# A minibinder against bacterial methylenetetrahydrofolate reductase

Target sequence: MGNALSGTPTLFPGAVTNPGAADLDAEIDNLQRKAAAGACFFQTQAVYDAEAFAAFLEKARLEQPMLAGIIPIKSVKMANYMNERIPGVEIPDALIARIADAGDDPKRVAQISIDIAAETVRKLKPIARGVHLMAIGWEKHIPEILARAGV

Starting minibinder: GRTPEERVYAFIDAWEAARPGSPFARAVREAADRAFRGLNAEPVSISVMLRPDSLRVVEIIFVDDEGRRRVLRVYLDPDDPDSIAGPAPSLN

Predicted structure:
Amino acid sequence: MGNALSGTPTLFPGAVTNPGAADLDAEIDNLQRKAAAGACFFQTQAVYDAEAFAAFLEKARLEQPMLAGIIPIKSVKMANYMNERIPGVEIPDALIARIADAGDDPKRVAQISIDIAAETVRKLKPIARGVHLMAIGWEKHIPEILARAGV
Amino acid sequence: GRTPEERVYAFIDAWEAARPGSPFARAVREAADRAFRGLNAEPVSISVMLRPDSLRVVEIIFVDDEGRRRVLRVYLDPDDPDSIAGPAPSLN
């Protein structure tokens, strides 16, 4: 939530939504309830599939801007954990394989991960009004991800 | 960066290295110094937002030492209003 709001009890809020939710109709209902309650923009759970995200947006039919969430893939182990434990995250096997091909060289892993994140941003640019890049532990790589994405 | 503060400052240092003398990097550092001094804050996320009004915003969400989620927002340079799918944020 932002601190720049007008000072009433209701803040100028962003809200979260999960385009990968198992029950997408229920998620869209919840999303529209948040919009009716005053959410001014939305942030999503991590997106790796731009076509699926575009389909979600078409079904949701929101007027509010949506910021697509992006979490860089730091390792095969992290990717598997996220796929197994984090609702709405679906990292394609092809992306995991690219990380695995880097072997155990941390610099090669980081470069491939930066490329994947930048590719994802580029694909989402014509679809989303923006991105929410969550680079937990890799915040110092954000400037390069954005540069490679043309942002 | 190993600690929460170190991660935020590493982000700021990366911006300064890419854009020496950047007013953005200086503003973020000053804001971070105020926000984190005397607090054991933990950054949760750093995001870039492209707003409909063409502003780019860097947002750092963190948890303060009382467990409250708080936000540090720093606006990047104003963008060209006609550049919806435009170039990278102006760091130059």

Every structure and outcome here was computed, and none has been confirmed by experiment.

## The binder's sheet and its surroundings

For the R51F variant, the predicted strength of binding grew greatly. Arg51, on the binder's first strand, had made no lasting contact. Phe51 settled against the target's Phe12, Phe41, Pro65 and Leu67 as the binder repositioned. That greasy patch presumably suited an aromatic ring better than a charged side chain. This candidate became the working design.

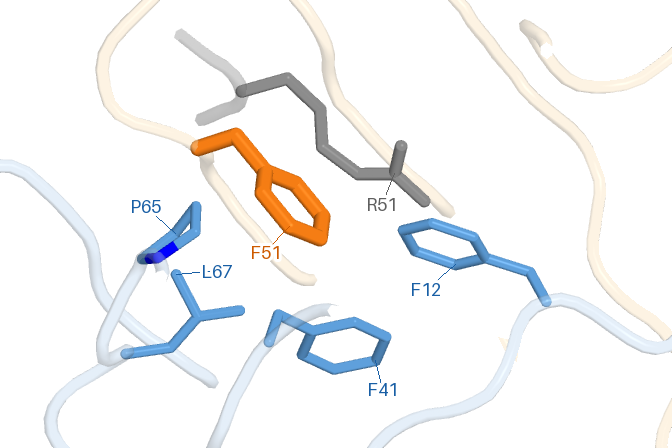
R51F beside target Phe12, Phe41, Pro65 and Leu67, with the old side chain gray, the new one orange and target residues blue. Each close-up shows one of several predicted models, with close polar atoms joined by dashes; the text follows the consensus of the predictions, so the two can differ.

V74S is best thought of as a predicted downgrade to binding, and it was dropped. Neither valine nor serine at this third-strand position held a contact with the target, though the binder moved. The contacts left the loss unexplained; perhaps valine, a good strand former, had supported the fold.

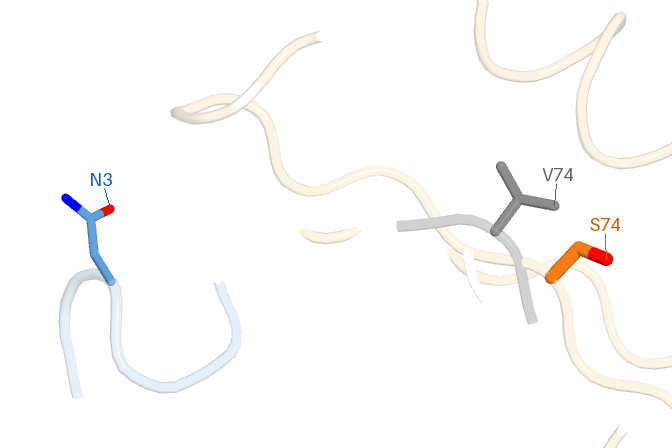
V74S with target Asn3.

Given A18V and D65A together, the variant was expected to roughly equal the working design in binding. On the binder's first helix, Val18 rested against the target's Pro143 as alanine had, while loop position 65 stayed off the target in both forms. Neither substitution was kept.

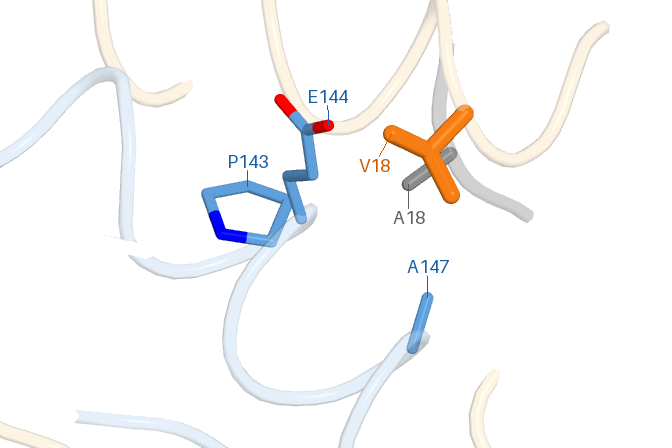
A18V near target Pro143, Glu144 and Ala147.

For the candidate combining R70M and R73S, predicted binding weakened. Both sites lay on the binder's third strand. Position 70 had no steady contact before or after, but Arg73 had hydrogen-bonded to the backbone of the target's Phe12, and the short serine did not. Losing that bond may have mattered, although the substitutions were not tried separately. Both were discarded.

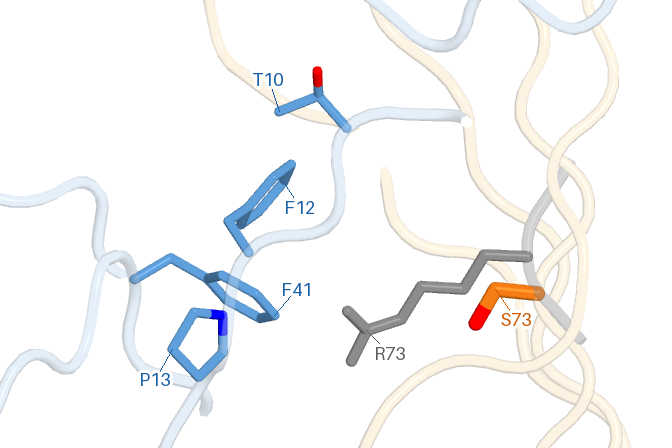
R73S near target Thr10, Phe12, Pro13 and Phe41.

I46N amounted to a severe downgrade in predicted binding and was rejected. Ile46, on the binder's first strand, had leaned against the target's Glu139; with asparagine, the complex could not be modelled reliably. My inference is that this site needed a nonpolar, strand-favoring side chain, and asparagine is neither.

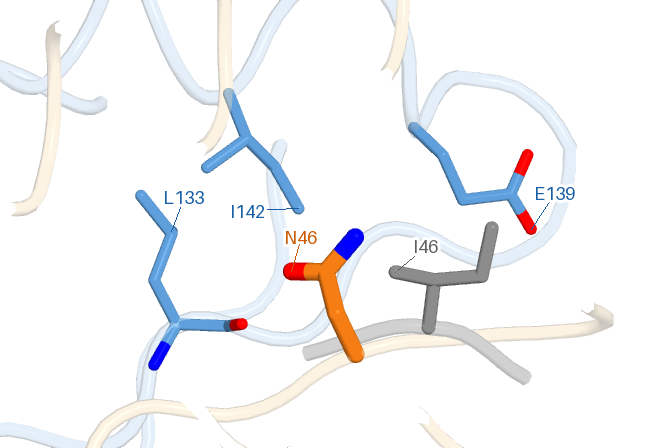
I46N laid onto the earlier design's pose, with target Leu133, Glu139 and Ile142.

## The first helix, the first strand and the adjoining loop

With F11P, the candidate was expected to bind about as well as the working design, and it was not adopted. The binder's Phe11 had covered the target's Glu139, Ile142 and Pro143, whereas proline reached only Glu139. As the binder resettled, its Arg7 lost a salt bridge to Glu139 and its Arg19 a hydrogen bond to the target's Val151 backbone. In exchange, binder Arg2 paired with Glu139 and Trp15 bonded to that residue's backbone, which may have offset the losses.

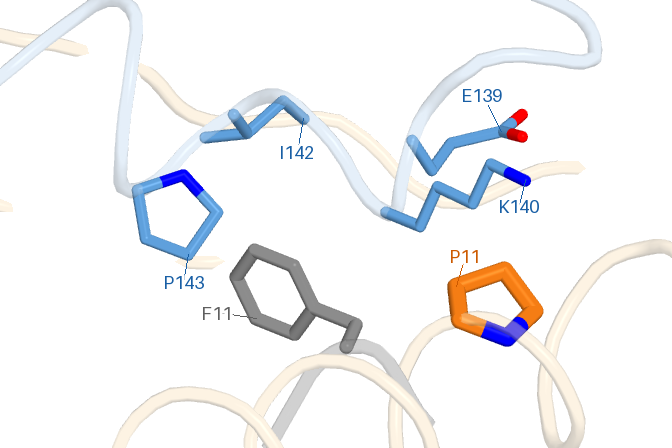
F11P with target Glu139, Lys140, Ile142 and Pro143.

For the variant carrying I46V and P52F, predicted binding strengthened. Binder Val46 retained isoleucine's contact with the target's Glu139. In the loop after the first strand, Pro52 had touched target Pro65 and Arg129. In a shifted pose, Phe52 instead nestled among Val121, Lys125, Ala128, Arg129, Gly130, Val131 and Val151, and made a main-chain hydrogen bond with Arg129. The binder's Arg56 also bonded to the Val151 backbone.

Phenylalanine offers both a broad ring and the backbone NH that proline lacks, so it was a plausible source of the gain, but neither substitution was isolated. Both entered the working design.

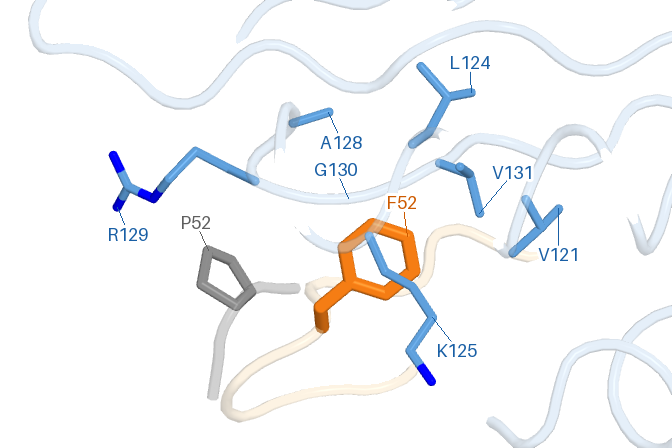
P52F, with the old binder laid onto the new pose, among target Val121, Lys125, Ala128, Arg129 and Val131.

F11V counted as a downgrade to predicted binding and was set aside. Like proline, valine at this helix position kept only the target's Glu139, giving up Ile142 and Pro143. Binder Trp15 gained a bond to the Glu139 backbone but left target Leu146, and the Arg7 salt bridge broke. This time Arg2 did not replace it, which may explain the difference from proline, although the working design had also changed.

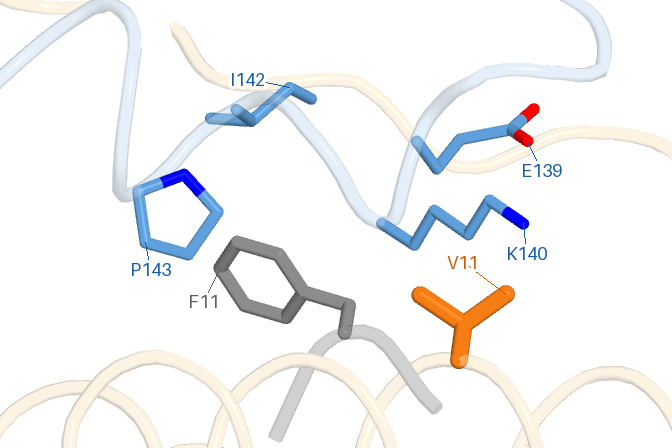
F11V with target Glu139, Lys140, Ile142 and Pro143.

Given V48I, the candidate was expected to fall short of the working design, so valine stayed. This first-strand position kept its main-chain hydrogen bond with the target's Leu133, but the side chain traded Ile142 for Leu133 and Leu146. The extra methylene group may have nudged the binder into a poorer fit.

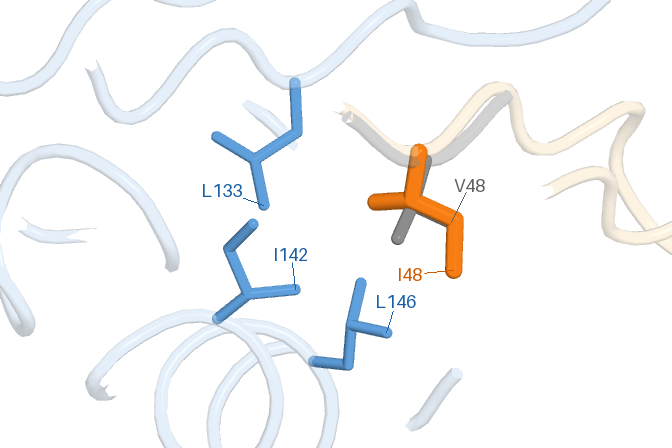
V48I among target Leu133, Ile142 and Leu146.

For the R7N variant, the computed strength of binding shrank, and arginine was retained. From the binder's first helix, Arg7 had formed a salt bridge with the target's Glu139. Asparagine, shorter and neutral, merely lay against target Gly137, so the missing charge pair was the likely cost.

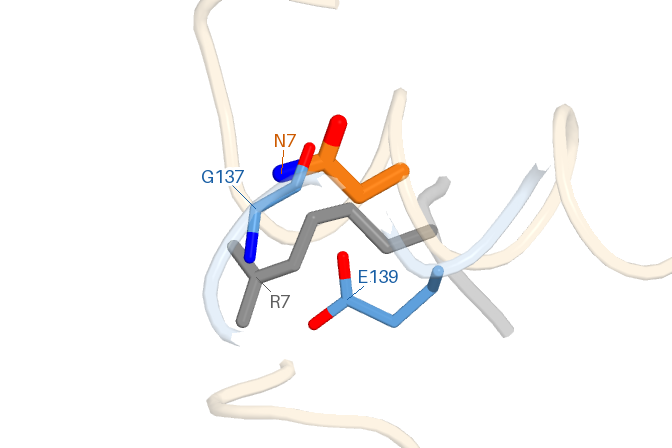
R7N near target Gly137 and Glu139.

Together, F11Y and N92R made a large predicted downgrade, and neither went forward. Binder Tyr11 met the same target residues as phenylalanine, Glu139, Ile142 and Pro143, while the C-terminal residue had no steady contact either way. The pose changed, and a hydroxyl might sit badly beside nonpolar residues, but the contacts neither explained the drop nor assigned it to one substitution.

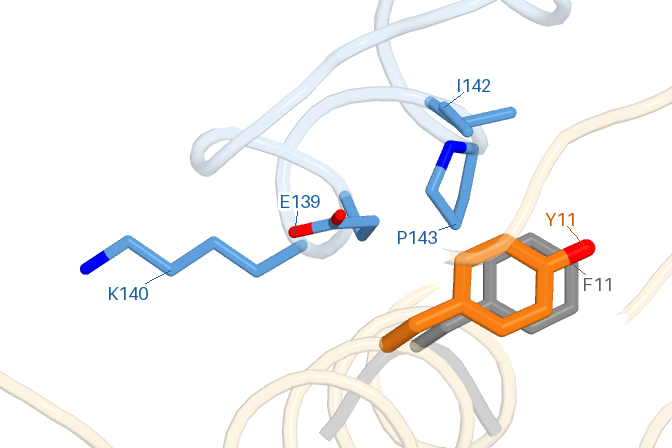
F11Y with target Glu139, Lys140, Ile142 and Pro143.

## The strand pairing and its flanks

With L50Q, the variant was expected to roughly match the working design, which stayed unchanged. On the binder's first strand, glutamine preserved the main-chain bond to the target's Val131 and the contact with Val151, while its side chain swapped Val131 for Leu146. Binder Arg73 and Ile84 also reached the target's Leu11. Those additions, along with the intact backbone pairing, may have made the more polar residue tolerable.

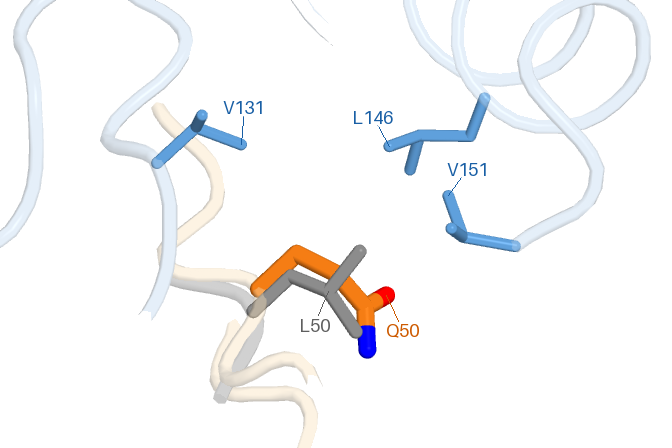
L50Q with target Val131, Leu146 and Val151.

For the R69E candidate, predicted binding declined, and it went no further. This third-strand position of the binder had no stable contact with either charge. The binder did shift, but the contacts offered no explanation for the loss.

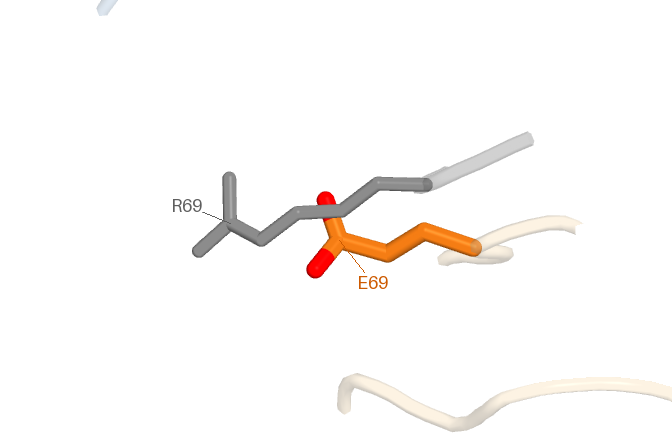
R69E, with no target residue close enough to be drawn.

S47G also came out as a predicted downgrade and was left behind. Ser47, on the binder's first strand, had hydrogen-bonded to the target's His132 and lain against Met134. Glycine only grazed target Leu133. Removing the side chain cost those interactions and may also have loosened the strand.

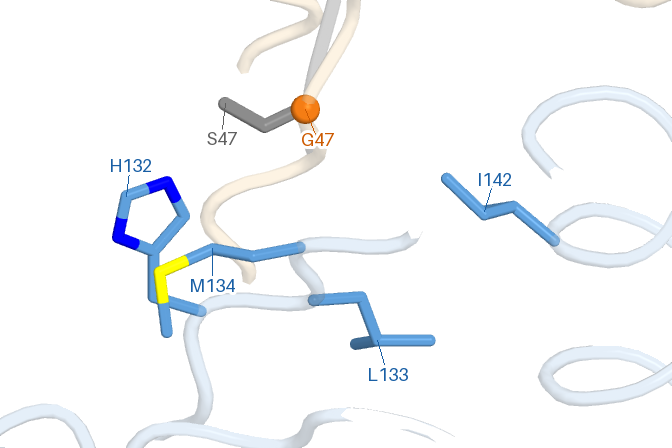
S47G with target His132, Leu133, Met134 and Ile142.

Given L50E and F52V, the candidate was expected to fall far short of the working design, and it was rejected. Binder Leu50 had fitted against the target's Val131 and Val151, and Phe52 had occupied the neighboring site around Val121, Lys125 and Arg129. The variant yielded no trustworthy bound structure. Since neutral glutamine had been tolerated at position 50, burying a charge there may have hurt, as may removing the ring at 52; their effects could not be separated.

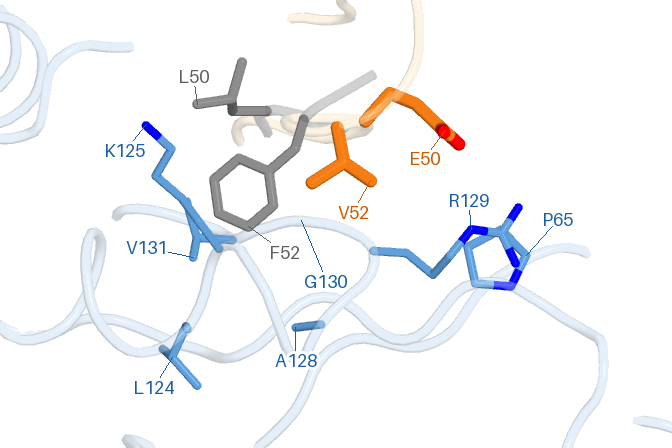
L50E and F52V laid onto the earlier design's pose, near target Leu124, Lys125, Arg129 and Val131.

## The face of the first helix

For the A10R variant, predicted binding weakened, so alanine remained. The binder's Ala10 had just brushed the target's Lys140. Arginine found no lasting partner, and the binder shifted. A bulky positive side chain near that lysine was plausibly unwelcome.

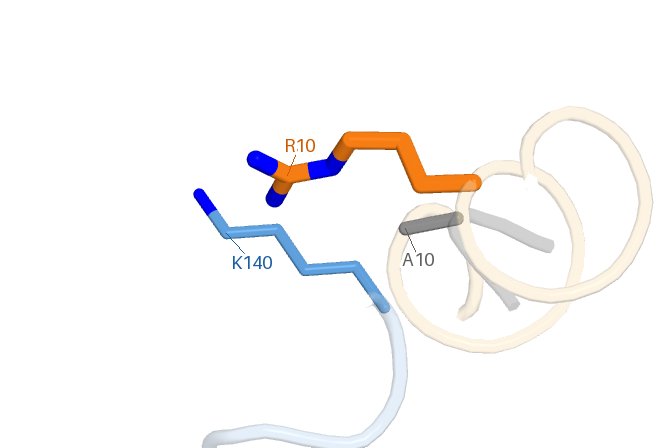
A10R near target Lys140.

A18V, this time alone, proved a predicted upgrade to binding and joined the working design. Binder Ala18 had by now been making only glancing contact with the target's Pro143. Valine sat properly against it, seemingly filling a small gap, although binder Trp15 lost target Leu146. Its earlier neutral showing had come alongside D65A and before I46V and P52F, so the benefit may have depended on context.

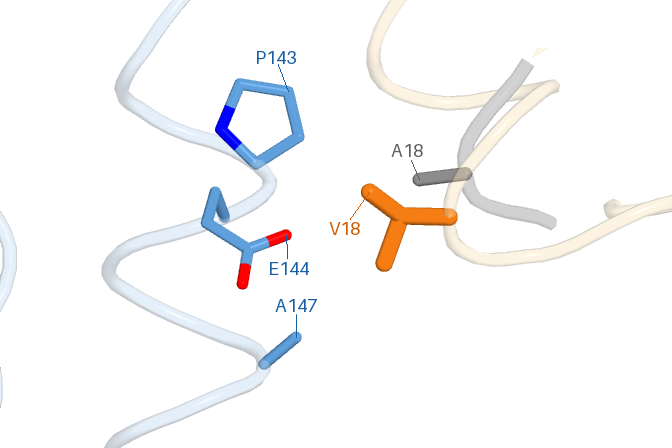
A18V near target Pro143, Glu144 and Ala147.

## What the target wants from a binder

The best design carried A18V, I46V, R51F and P52F. Its interface was modelled with confidence, and it was predicted to bind far better than the starting minibinder.

Final sequence: GRTPEERVYAFIDAWEAVRPGSPFARAVREAADRAFRGLNAEPVSVSVMLFFDSLRVVEIIFVDDEGRRRVLRVYLDPDDPDSIAGPAPSLN

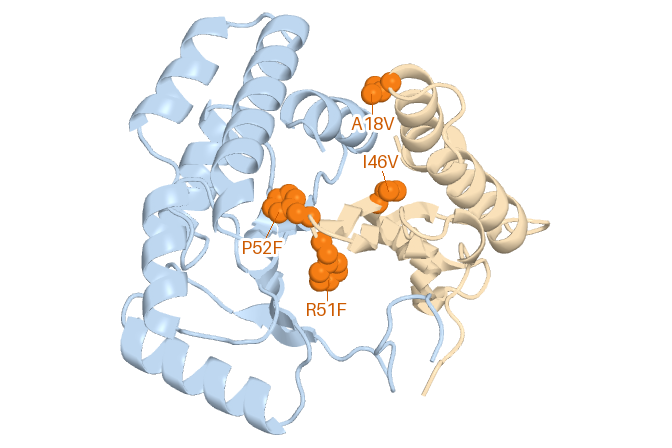
The whole final complex, with the target pale blue, the binder pale orange and side chains that differ from the start as orange spheres.

The predictions favored a binder whose first strand pairs with the target's backbone, from positions 48, 50 and 52 to Leu133, Val131 and Arg129 respectively. Along that stretch they favored phenylalanine at 51 for the target's Phe12 and Phe41 patch, and probably another at 52 for the site around Val121 and Lys125. They also preferred a branched nonpolar residue at 46, serine at 47 to bond with target His132, valine at 48, and leucine or neutral glutamine at 50.

On the binder's helix, they favored arginine at 7 opposite target Glu139, a small residue at 10, phenylalanine at 11 against target Ile142 and Pro143, and valine at 18 against Pro143. Proline at 11 broke even in a rearranged interface.

The substitutions to avoid, by these predictions, were above all asparagine at 46 and the pairs L50E with F52V and F11Y with N92R. Smaller losses argued against breaking the salt bridge, shrinking 11 to valine, stripping the side chain from 47, enlarging 48 or placing arginine at 10. The third strand was also best left alone, since changes there lowered predicted binding even at positions with no steady target contact.